Mutations in a nanobody designed against a C_GCAxxG_C_C family protein

The target was a C_GCAxxG_C_C family protein, or possibly one domain of it, from a Spirochaetales bacterium. The site comprised helical surfaces and adjoining loops bearing both charged and hydrophobic side chains.

Target sequence: MTDTYIQRVHALRAKKYNCAQAVACTFSEEAGLEEELLFQIMEGFGGGMGGHEATCGALSGAVAIISMLTSKGRIEANTKALTYERVSSLAKGFKEKARSLVCREILGEDDGKILLGCEDCIDEAVILVSEFLAGLKK

Starting nanobody (VHH): EVQLVESGGGLVQAGGSLRLSCVASGIISDYRSLAWYRQPPGNERDWVATISALRRLYADSVKGRFTVSRDNAKNTLYLQMNSLEPEDTATYYCWDFNDEIWGQGTLVTVSS

This is the structural model for those sequences.
């Protein structure tokens, strides 16, 4: 399962999908979404929302997938608290490896100290979503 | 500006071995993620192996037969290919995830 998703994300990166697009589109079938739609939605989240100043795009892509798998799309369904719980857990797991959630900080642009490489961020995000999916089958 | 140049391809019989090299014109650090892909004749490029700070990852089709490594002092990425099969015939490309650039490729032909 995880090996399959890693193979998918690397295929997408070779087509120059950005970090957010690559992570999210890896799980398009599982989320029940068209790849083209995810590509469009996630394009703006790459590169820390374009300028490296915001959330890592790999994490943003993973958050989008967790949200799709959790939210029922209606206010009456009351899924916000569960979505936040799952996303917060995902973000904590990501931060254990990347040491930050912010693109510029991870890349070492403020102090020259790189915390983690971009592909490791992508692969970590894919692993975390894969583990989340495995947990749903229980 | 980083450029990647692959070498080491050639004709080899099934069961044989080859070692591919990819030399980068710029400095390679542990935090740069690098990969090998291959393009079989008439097909899309398929991922083969990735080396990063955290991981060495392999496609299922090459696990146990191929080993990715690097020598940062020489700015060089390697692919050791053992137990080659005719299905491994392809042009092998080096890829740099950071700069999103390809090398020009090196042809590997595995005969029966």
């Amino acid at each position: 399962m995880t090996d399959t998703y890693i193979q998918r994300v690397h295929a997408l990166r070779a087509k120059k999908y950005n970090c957010a697009q690559a992570v999210a589109c890896t799980f398009s079938e599982e989320a029940g979404l068209e790849e083209e739609l995810l590509f469009q939605i996630m394009e703006g989240f790459g590169g820390g929302m374009g300028g490296h100043e915001a959330t890592c795009g790999a994490l943003s892509g993973a958050v989008a997938i967790i949200s799709m798998l959790t939210s029922k799309g209606r206010i009456e369904a009351n899924t916000k608290a569960l979505t936040y719980e799952r996303v917060s857990s995902l973000a904590k797991g990501f931060k254990e490896k990347a040491r930050s959630l912010v693109c510029r900080e991870i890349l070492g642009e403020d102090d020259g100290k790189i915390l983690l490489g971009c592909e490791d961020c992508i692969d970590e995000a894919v692993i975390l979503v894969s583990e989340f999916l495995a947990g749903l089958k229980k | 500006e980083v450029q990647l140049v692959e070498s080491g391809g050639g004709l080899v019989q099934a069961g044989g071995s080859l070692r591919l090299s990819c030399v980068a014109s710029g400095i390679i650090s542990d935090y740069r993620s690098l990969a090998w892909y291959r393009q079989p004749p008439g097909n899309e490029r398929d991922w083969v192996a990735t080396i990063s700070a955290l991981r060495r990852l392999y496609a299922d089709s090459v696990k146990g037969r191929f080993t990715v490594s690097r020598d940062n002092a020489k700015n060089t990425l390697y692919l050791q290919m053992n137990s080659l099969e005719p299905e491994d015939t392809a042009t092998y490309y080096c890829w740099d995830f950071n700069d999103e650039i390809w090398g020009q490729g090196t042809l590997v032909t595995v005969s029966s």

All structures and effects on binding were computed predictions, presumably reasonable estimates but not measurements. Numbering is sequential along each chain rather than by an antibody scheme, and residues belong to the binder unless assigned to the target. Each trial was made from, and compared with, the best design so far, termed the working design. Mutations were carried forward only where stated.

1. Leu54Thr/Phe97Tyr altered CDR2 and CDR3. Leu54 had rested against target Leu116 and Asp120, and Phe97 against target Arg13 and Glu119, both also forming backbone hydrogen bonds. The pair was predicted to be a large setback. The nanobody adopted a different pose, with Thr54 hydrogen-bonded to target Glu53 and Tyr97 against target Leu107, Gly108 and Glu109. Added polarity may have disfavored the original arrangement, but this trial did not separate the mutations.

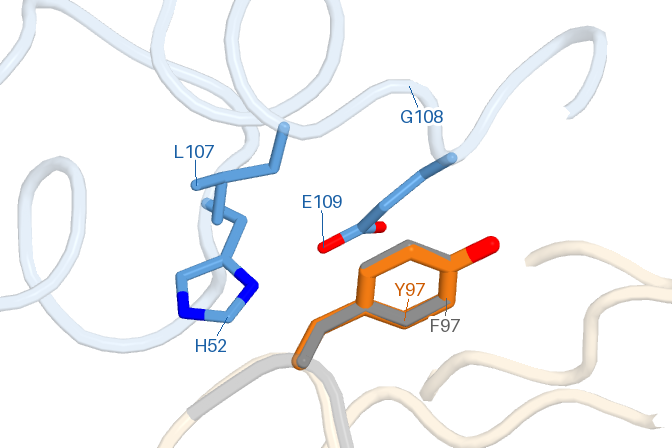
Phe97Tyr with the old binder superposed on the new pose, showing the old side chain in gray, the new in orange, and target His52, Leu107, Gly108 and Glu109 in blue. These views use one predicted model apiece and draw its polar contacts as dashes; the text follows the consensus of the predictions, so the two can differ.

2. Leu57Phe enlarged a CDR2 residue that had only grazed target Ile6, His10 and Asp123. It was a predicted gain for binding and entered the working design. Phe57 packed against those residues and target Ile127, suggesting that the ring filled space leucine had left open. Leu54 gained contact with target Glu124 and Phe97 with target His10, while Arg55 lost its hydrogen bond and salt bridge to target Asp120.

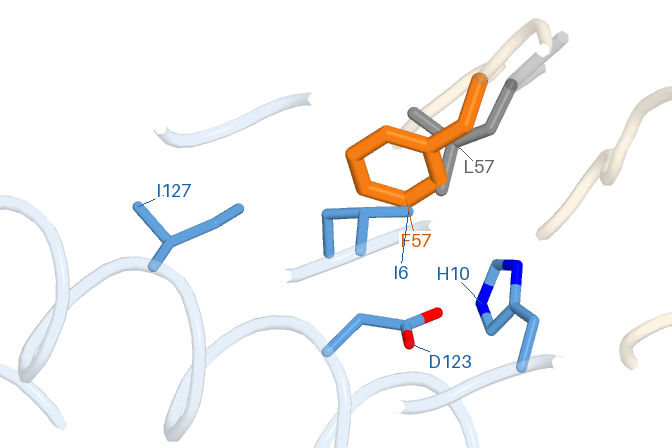
Leu57Phe with target Ile6, His10, Asp123 and Ile127.

3. Tyr31His exchanged a CDR1 ring that had lain against target Ile114. With this mutation, the nanobody was expected to be an essentially unchanged partner. Histidine kept the contact, so a smaller ring apparently sufficed.

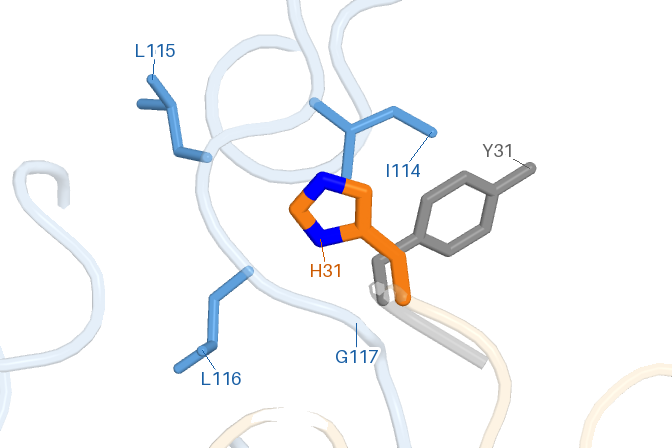
Tyr31His with target Ile114, Leu115, Leu116 and Gly117.

4. Thr50Gln lengthened a CDR2 residue that had both touched and hydrogen-bonded to target His10. The prediction indicated a major setback. The nanobody could not be placed reliably, leaving the new contacts unknown. Glutamine can also form hydrogen bonds, but may have been too long for this space.

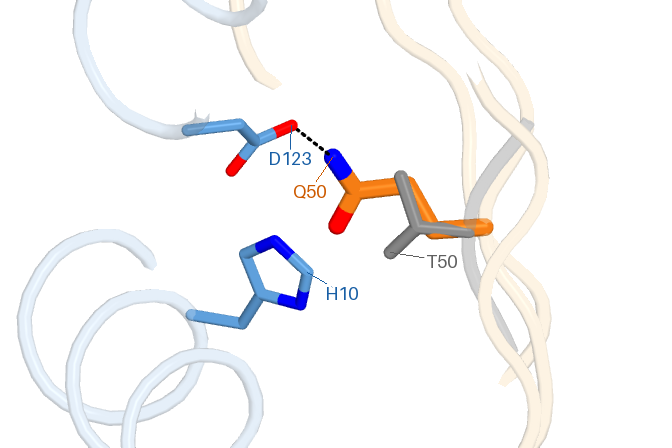
Thr50Gln with target His10 and Asp123.

5. Arg55Lys replaced a CDR2 residue that had formed a salt bridge with target Glu124 and lain along target Ile127, near the like charge of target Lys97. It was a large computed loss for binding. The pose changed, and Lys55 made no persistent target contact. Positive charge alone seemed insufficient without arginine's reach and broad guanidinium group.

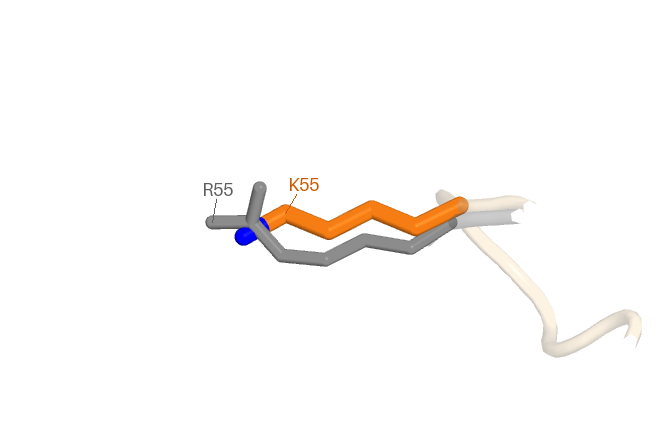
Arg55Lys with the old binder superposed on the new pose and no target residue near enough to draw.

6. Arg55Tyr/Phe57Ile replaced the arginine paired with target Glu124 and the ring contacting target Ile6, His10, Asp123 and Ile127. So engineered, the nanobody was predicted to be a much looser partner. No dependable pose emerged. Loss of the salt bridge, the aromatic packing or both could have been responsible.

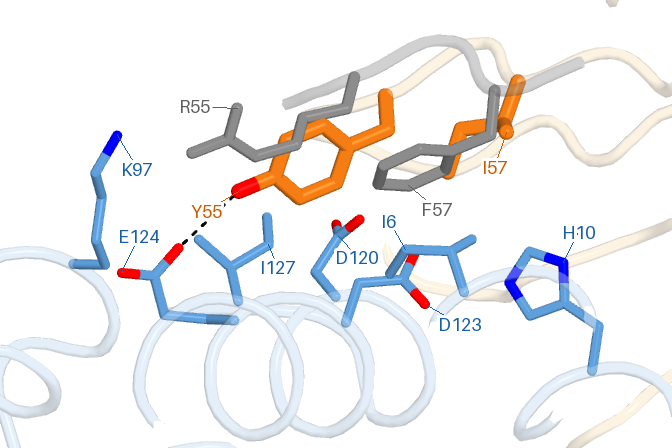
Arg55Tyr/Phe57Ile with target residues including Ile6, His10, Glu124 and Ile127.

7. Ala53Lys changed a CDR2 residue whose backbone had hydrogen-bonded to target Asp120. It was a likely improvement in modelled binding and joined the working design. The backbone bond persisted, and no new contact explained the gain. Lysine may have complemented the acidic surface nearby without forming a salt bridge.

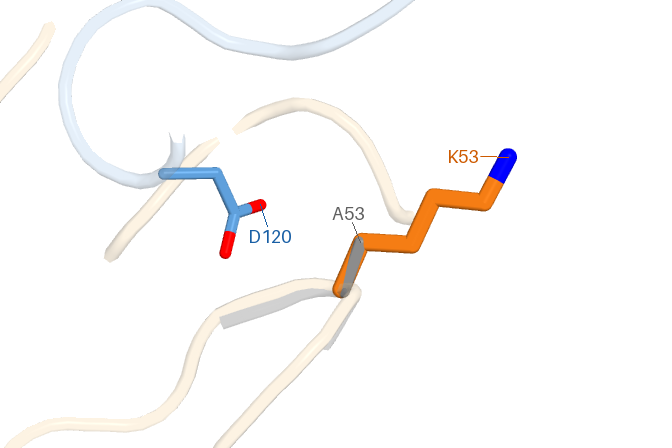
Ala53Lys with target Asp120.

8. Arg55Lys/Phe57Asn altered the salt-bridge partner of target Glu124 and the ring lying against target Ile6, His10, Asp123 and Ile127. Together they were a severe loss for predicted binding. In a different pose, Lys55 lay near the like charge of target Arg104, and Asn57 touched target Asp110. A small amide probably suited the isoleucine patch poorly, although Arg55Lys alone had already displaced the nanobody in trial 5.

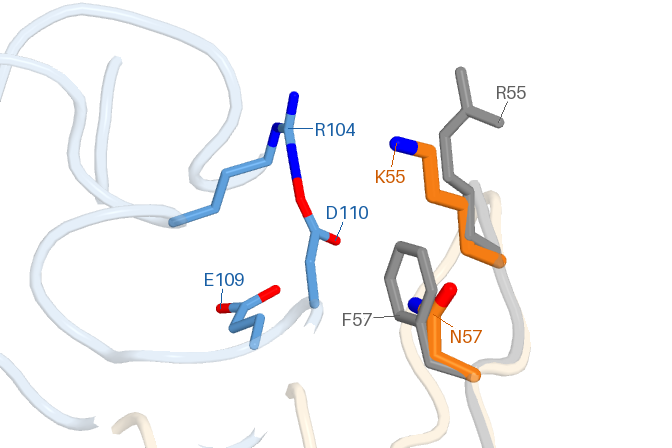
Arg55Lys/Phe57Asn with target Arg104, Glu109 and Asp110, the old binder superposed on the new pose.

9. Lys53Arg exchanged basic residues where the backbone had bonded to target Asp120. The resulting nanobody was expected to be a looser partner, and Lys53 was retained. Arg53 made the same bond, so the contacts did not explain the difference. The benefit of lysine was apparently more than a matter of charge.

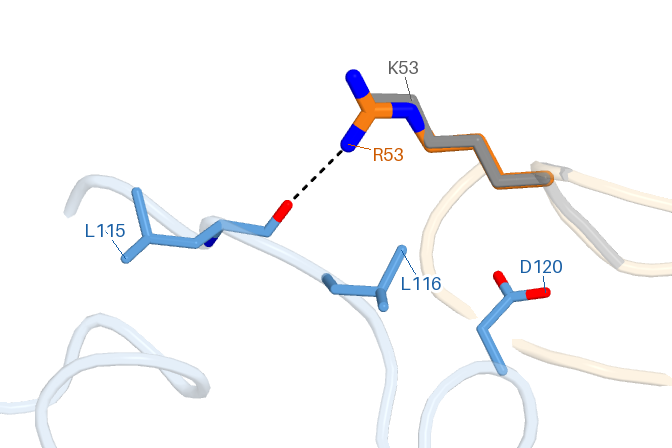
Lys53Arg with target Leu115, Leu116 and Asp120.

10. Asp99Arg reversed the charge of a CDR3 residue that had lacked any consistent target contact. It was predicted to be a large setback. Arg99 had no such contact either, leaving the result unexplained, though altered loop conformation or longer-range electrostatics were possible causes.

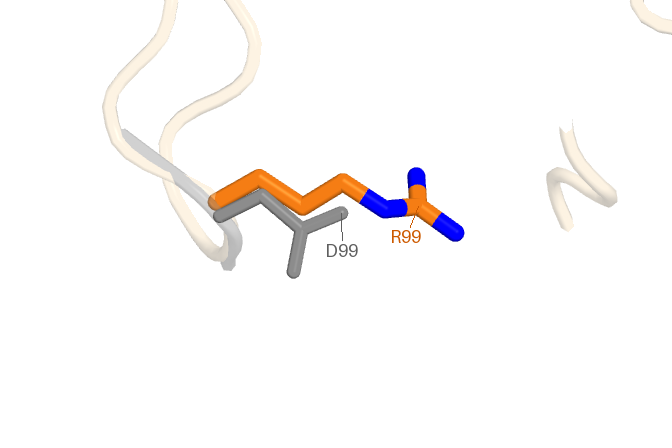
Asp99Arg, with no target residue near enough to draw.

11. Tyr31His/Ser33Ala changed CDR1, where Tyr31 had touched target Ile114 and Leu116, and Ser33 target Glu119. The pair was about neutral for computed binding. His31 kept only target Ile114, Ala33 still met target Glu119, and Arg55 and Phe57 lost contact with target Ile127. The lost contacts appeared dispensable.

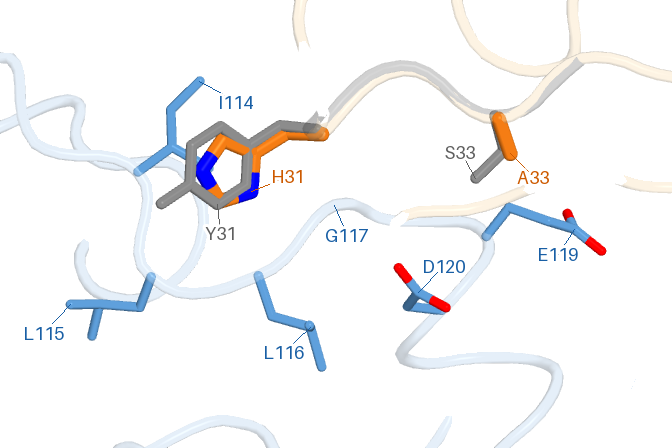
Tyr31His/Ser33Ala with target residues including Ile114, Leu116 and Glu119.

12. Phe97Tyr added a hydroxyl to the CDR3 ring that had sat among target His10, Arg13 and Glu119, its backbone bonded to that arginine. With this mutation alone, the nanobody was predicted to be a far looser partner. No reliable pose was obtained. The hydroxyl may have been crowded or buried without a hydrogen-bond partner, which could also account for trial 1.

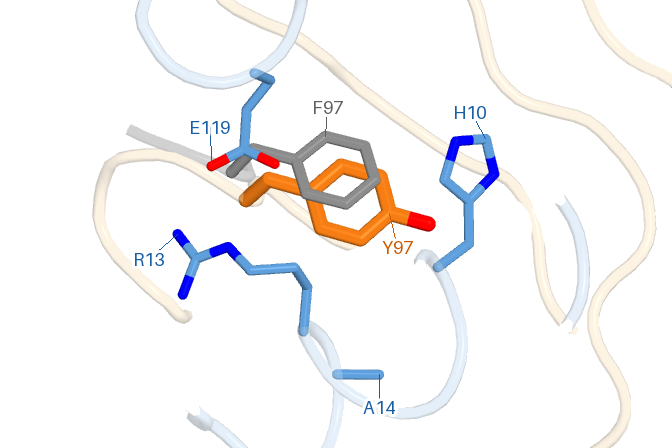
Phe97Tyr with target His10, Arg13, Ala14 and Glu119.

13. Asp30Glu lengthened a CDR1 residue that had made no lasting target contact. By prediction, it likely made little difference. Glu30 kept the charge and likewise did not engage the target, which probably explained the tolerance.

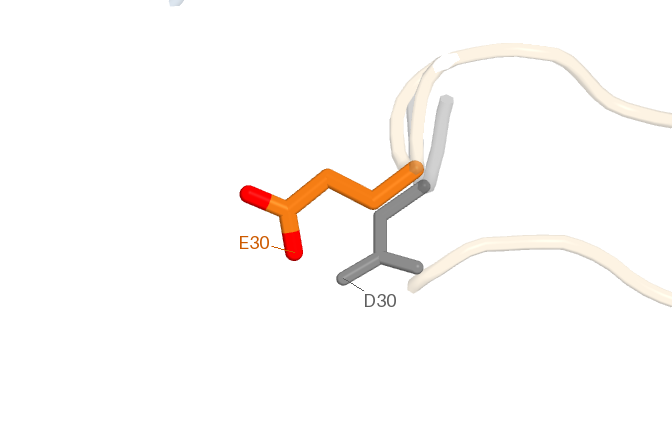
Asp30Glu, with no target residue close enough to show.

14. Ser33Ala removed the hydroxyl from a residue that had touched target Glu119. It was roughly binding-neutral in the model. Alanine preserved that contact, although Arg55 no longer touched target Ile127. The hydroxyl seemed to contribute little.

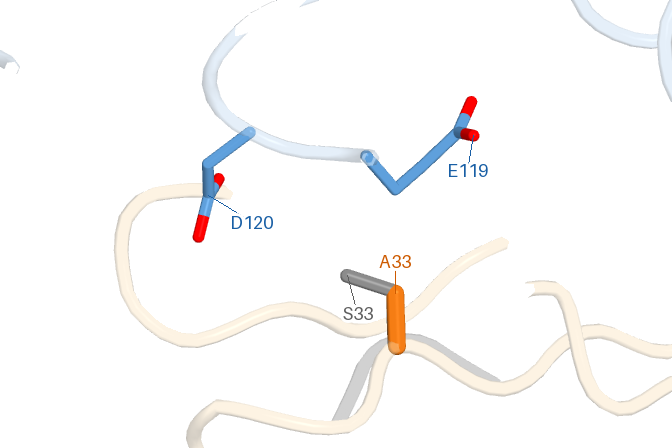
Ser33Ala with target Glu119 and Asp120.

15. Arg55Glu reversed the charge of the residue that had paired with target Glu124 and contacted target Ile127. The mutant was expected to be a much looser partner. Glu55 lay close to target Glu124, presumably turning attraction into repulsion. Removing the like charge beside target Lys97 evidently did not compensate.

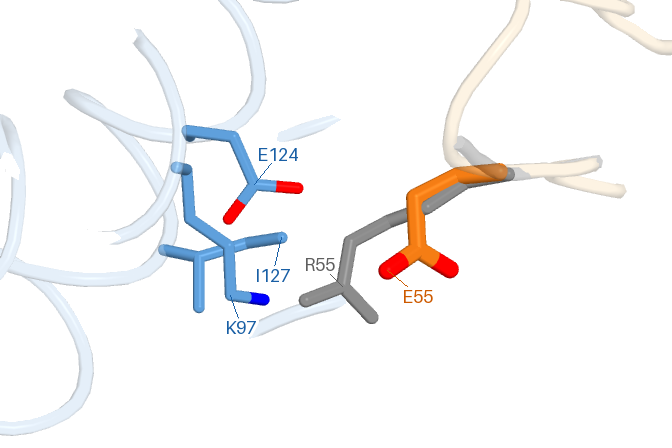
Arg55Glu with target Lys97, Glu124 and Ile127.

16. Tyr31His/Asn98His changed the ring on target Ile114 and Leu116 and a CDR3 residue without stable target contact. The predicted result was essentially a wash. His31 touched only target Ile114, His98 remained unengaged, and Leu54 lost its backbone hydrogen bond to target Asp120. Both mutated positions were probably peripheral enough to accept histidine.

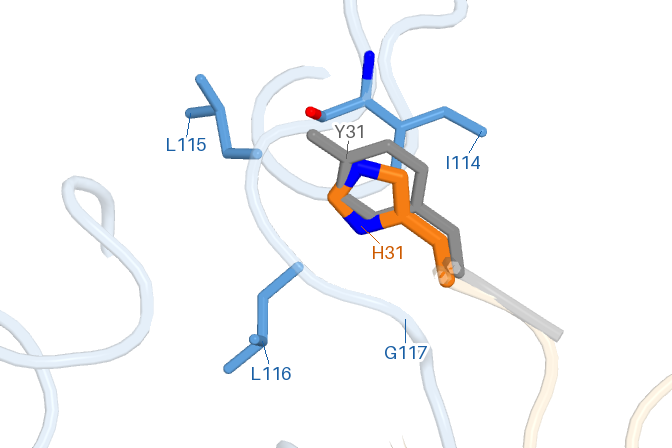
Tyr31His with the target loop from Ile114 to Gly117.

17. Tyr31His/Arg56Ile changed the same ring, on target Ile114 and Leu116, and a CDR2 arginine that had no persistent target contact. The pair was a predicted gain for binding, and both mutations were retained. His31 touched only target Ile114, Ile56 did not engage the target, and Phe57 lost contact with target Ile127, none of which explained the gain. The earlier neutrality of Tyr31His pointed toward Arg56Ile, but that mutation was never tried alone.

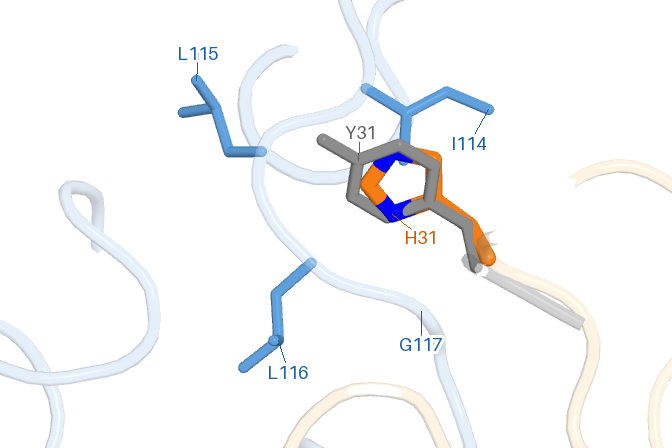
Tyr31His beside target Ile114, Leu115, Leu116 and Gly117.

The best design overall carried Tyr31His/Ala53Lys/Arg56Ile/Leu57Phe. It was predicted to be far better than the starting nanobody, and its interface was modelled with confidence.

Final sequence: EVQLVESGGGLVQAGGSLRLSCVASGIISDHRSLAWYRQPPGNERDWVATISKLRIFYADSVKGRFTVSRDNAKNTLYLQMNSLEPEDTATYYCWDFNDEIWGQGTLVTVSS

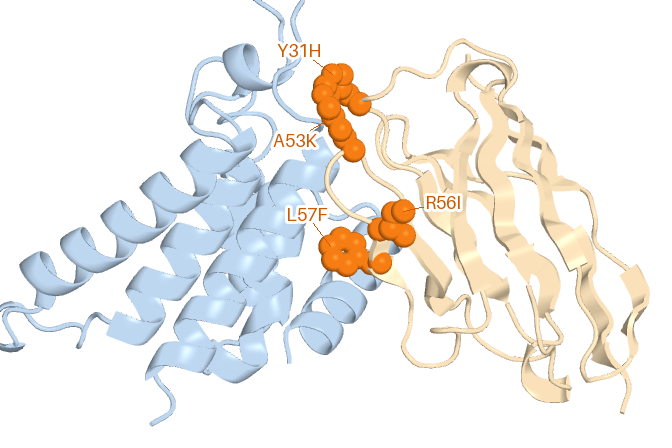
The final complex, with the target in pale blue, the binder in pale orange, and side chains differing from the start as orange spheres.

The predictions favored a binder that surrounded target His10 with phenylalanines at positions 57 and 97 and the short, hydrogen-bonding Thr50. Along the acidic helix, they favored arginine at 55, paired with target Glu124, and lysine over alanine or arginine at 53, with the backbones of residues 53 and 54 bonded to target Asp120. Other modelled contacts went untested: Tyr37, Trp47, Trp95 and Trp102 supplied aromatic packing, while Lys63 and Glu100 formed salt bridges with target Asp3 and Arg13, respectively.

CDR1 was more permissive, accepting either acidic residue at 30, tyrosine or histidine at 31, and serine or alanine at 33. Isoleucine at 56 was favored in combination with His31. The predictions argued against tyrosine at 97, glutamine at 50, arginine at 99, and every tested replacement of Arg55, even the charge-conserving lysine.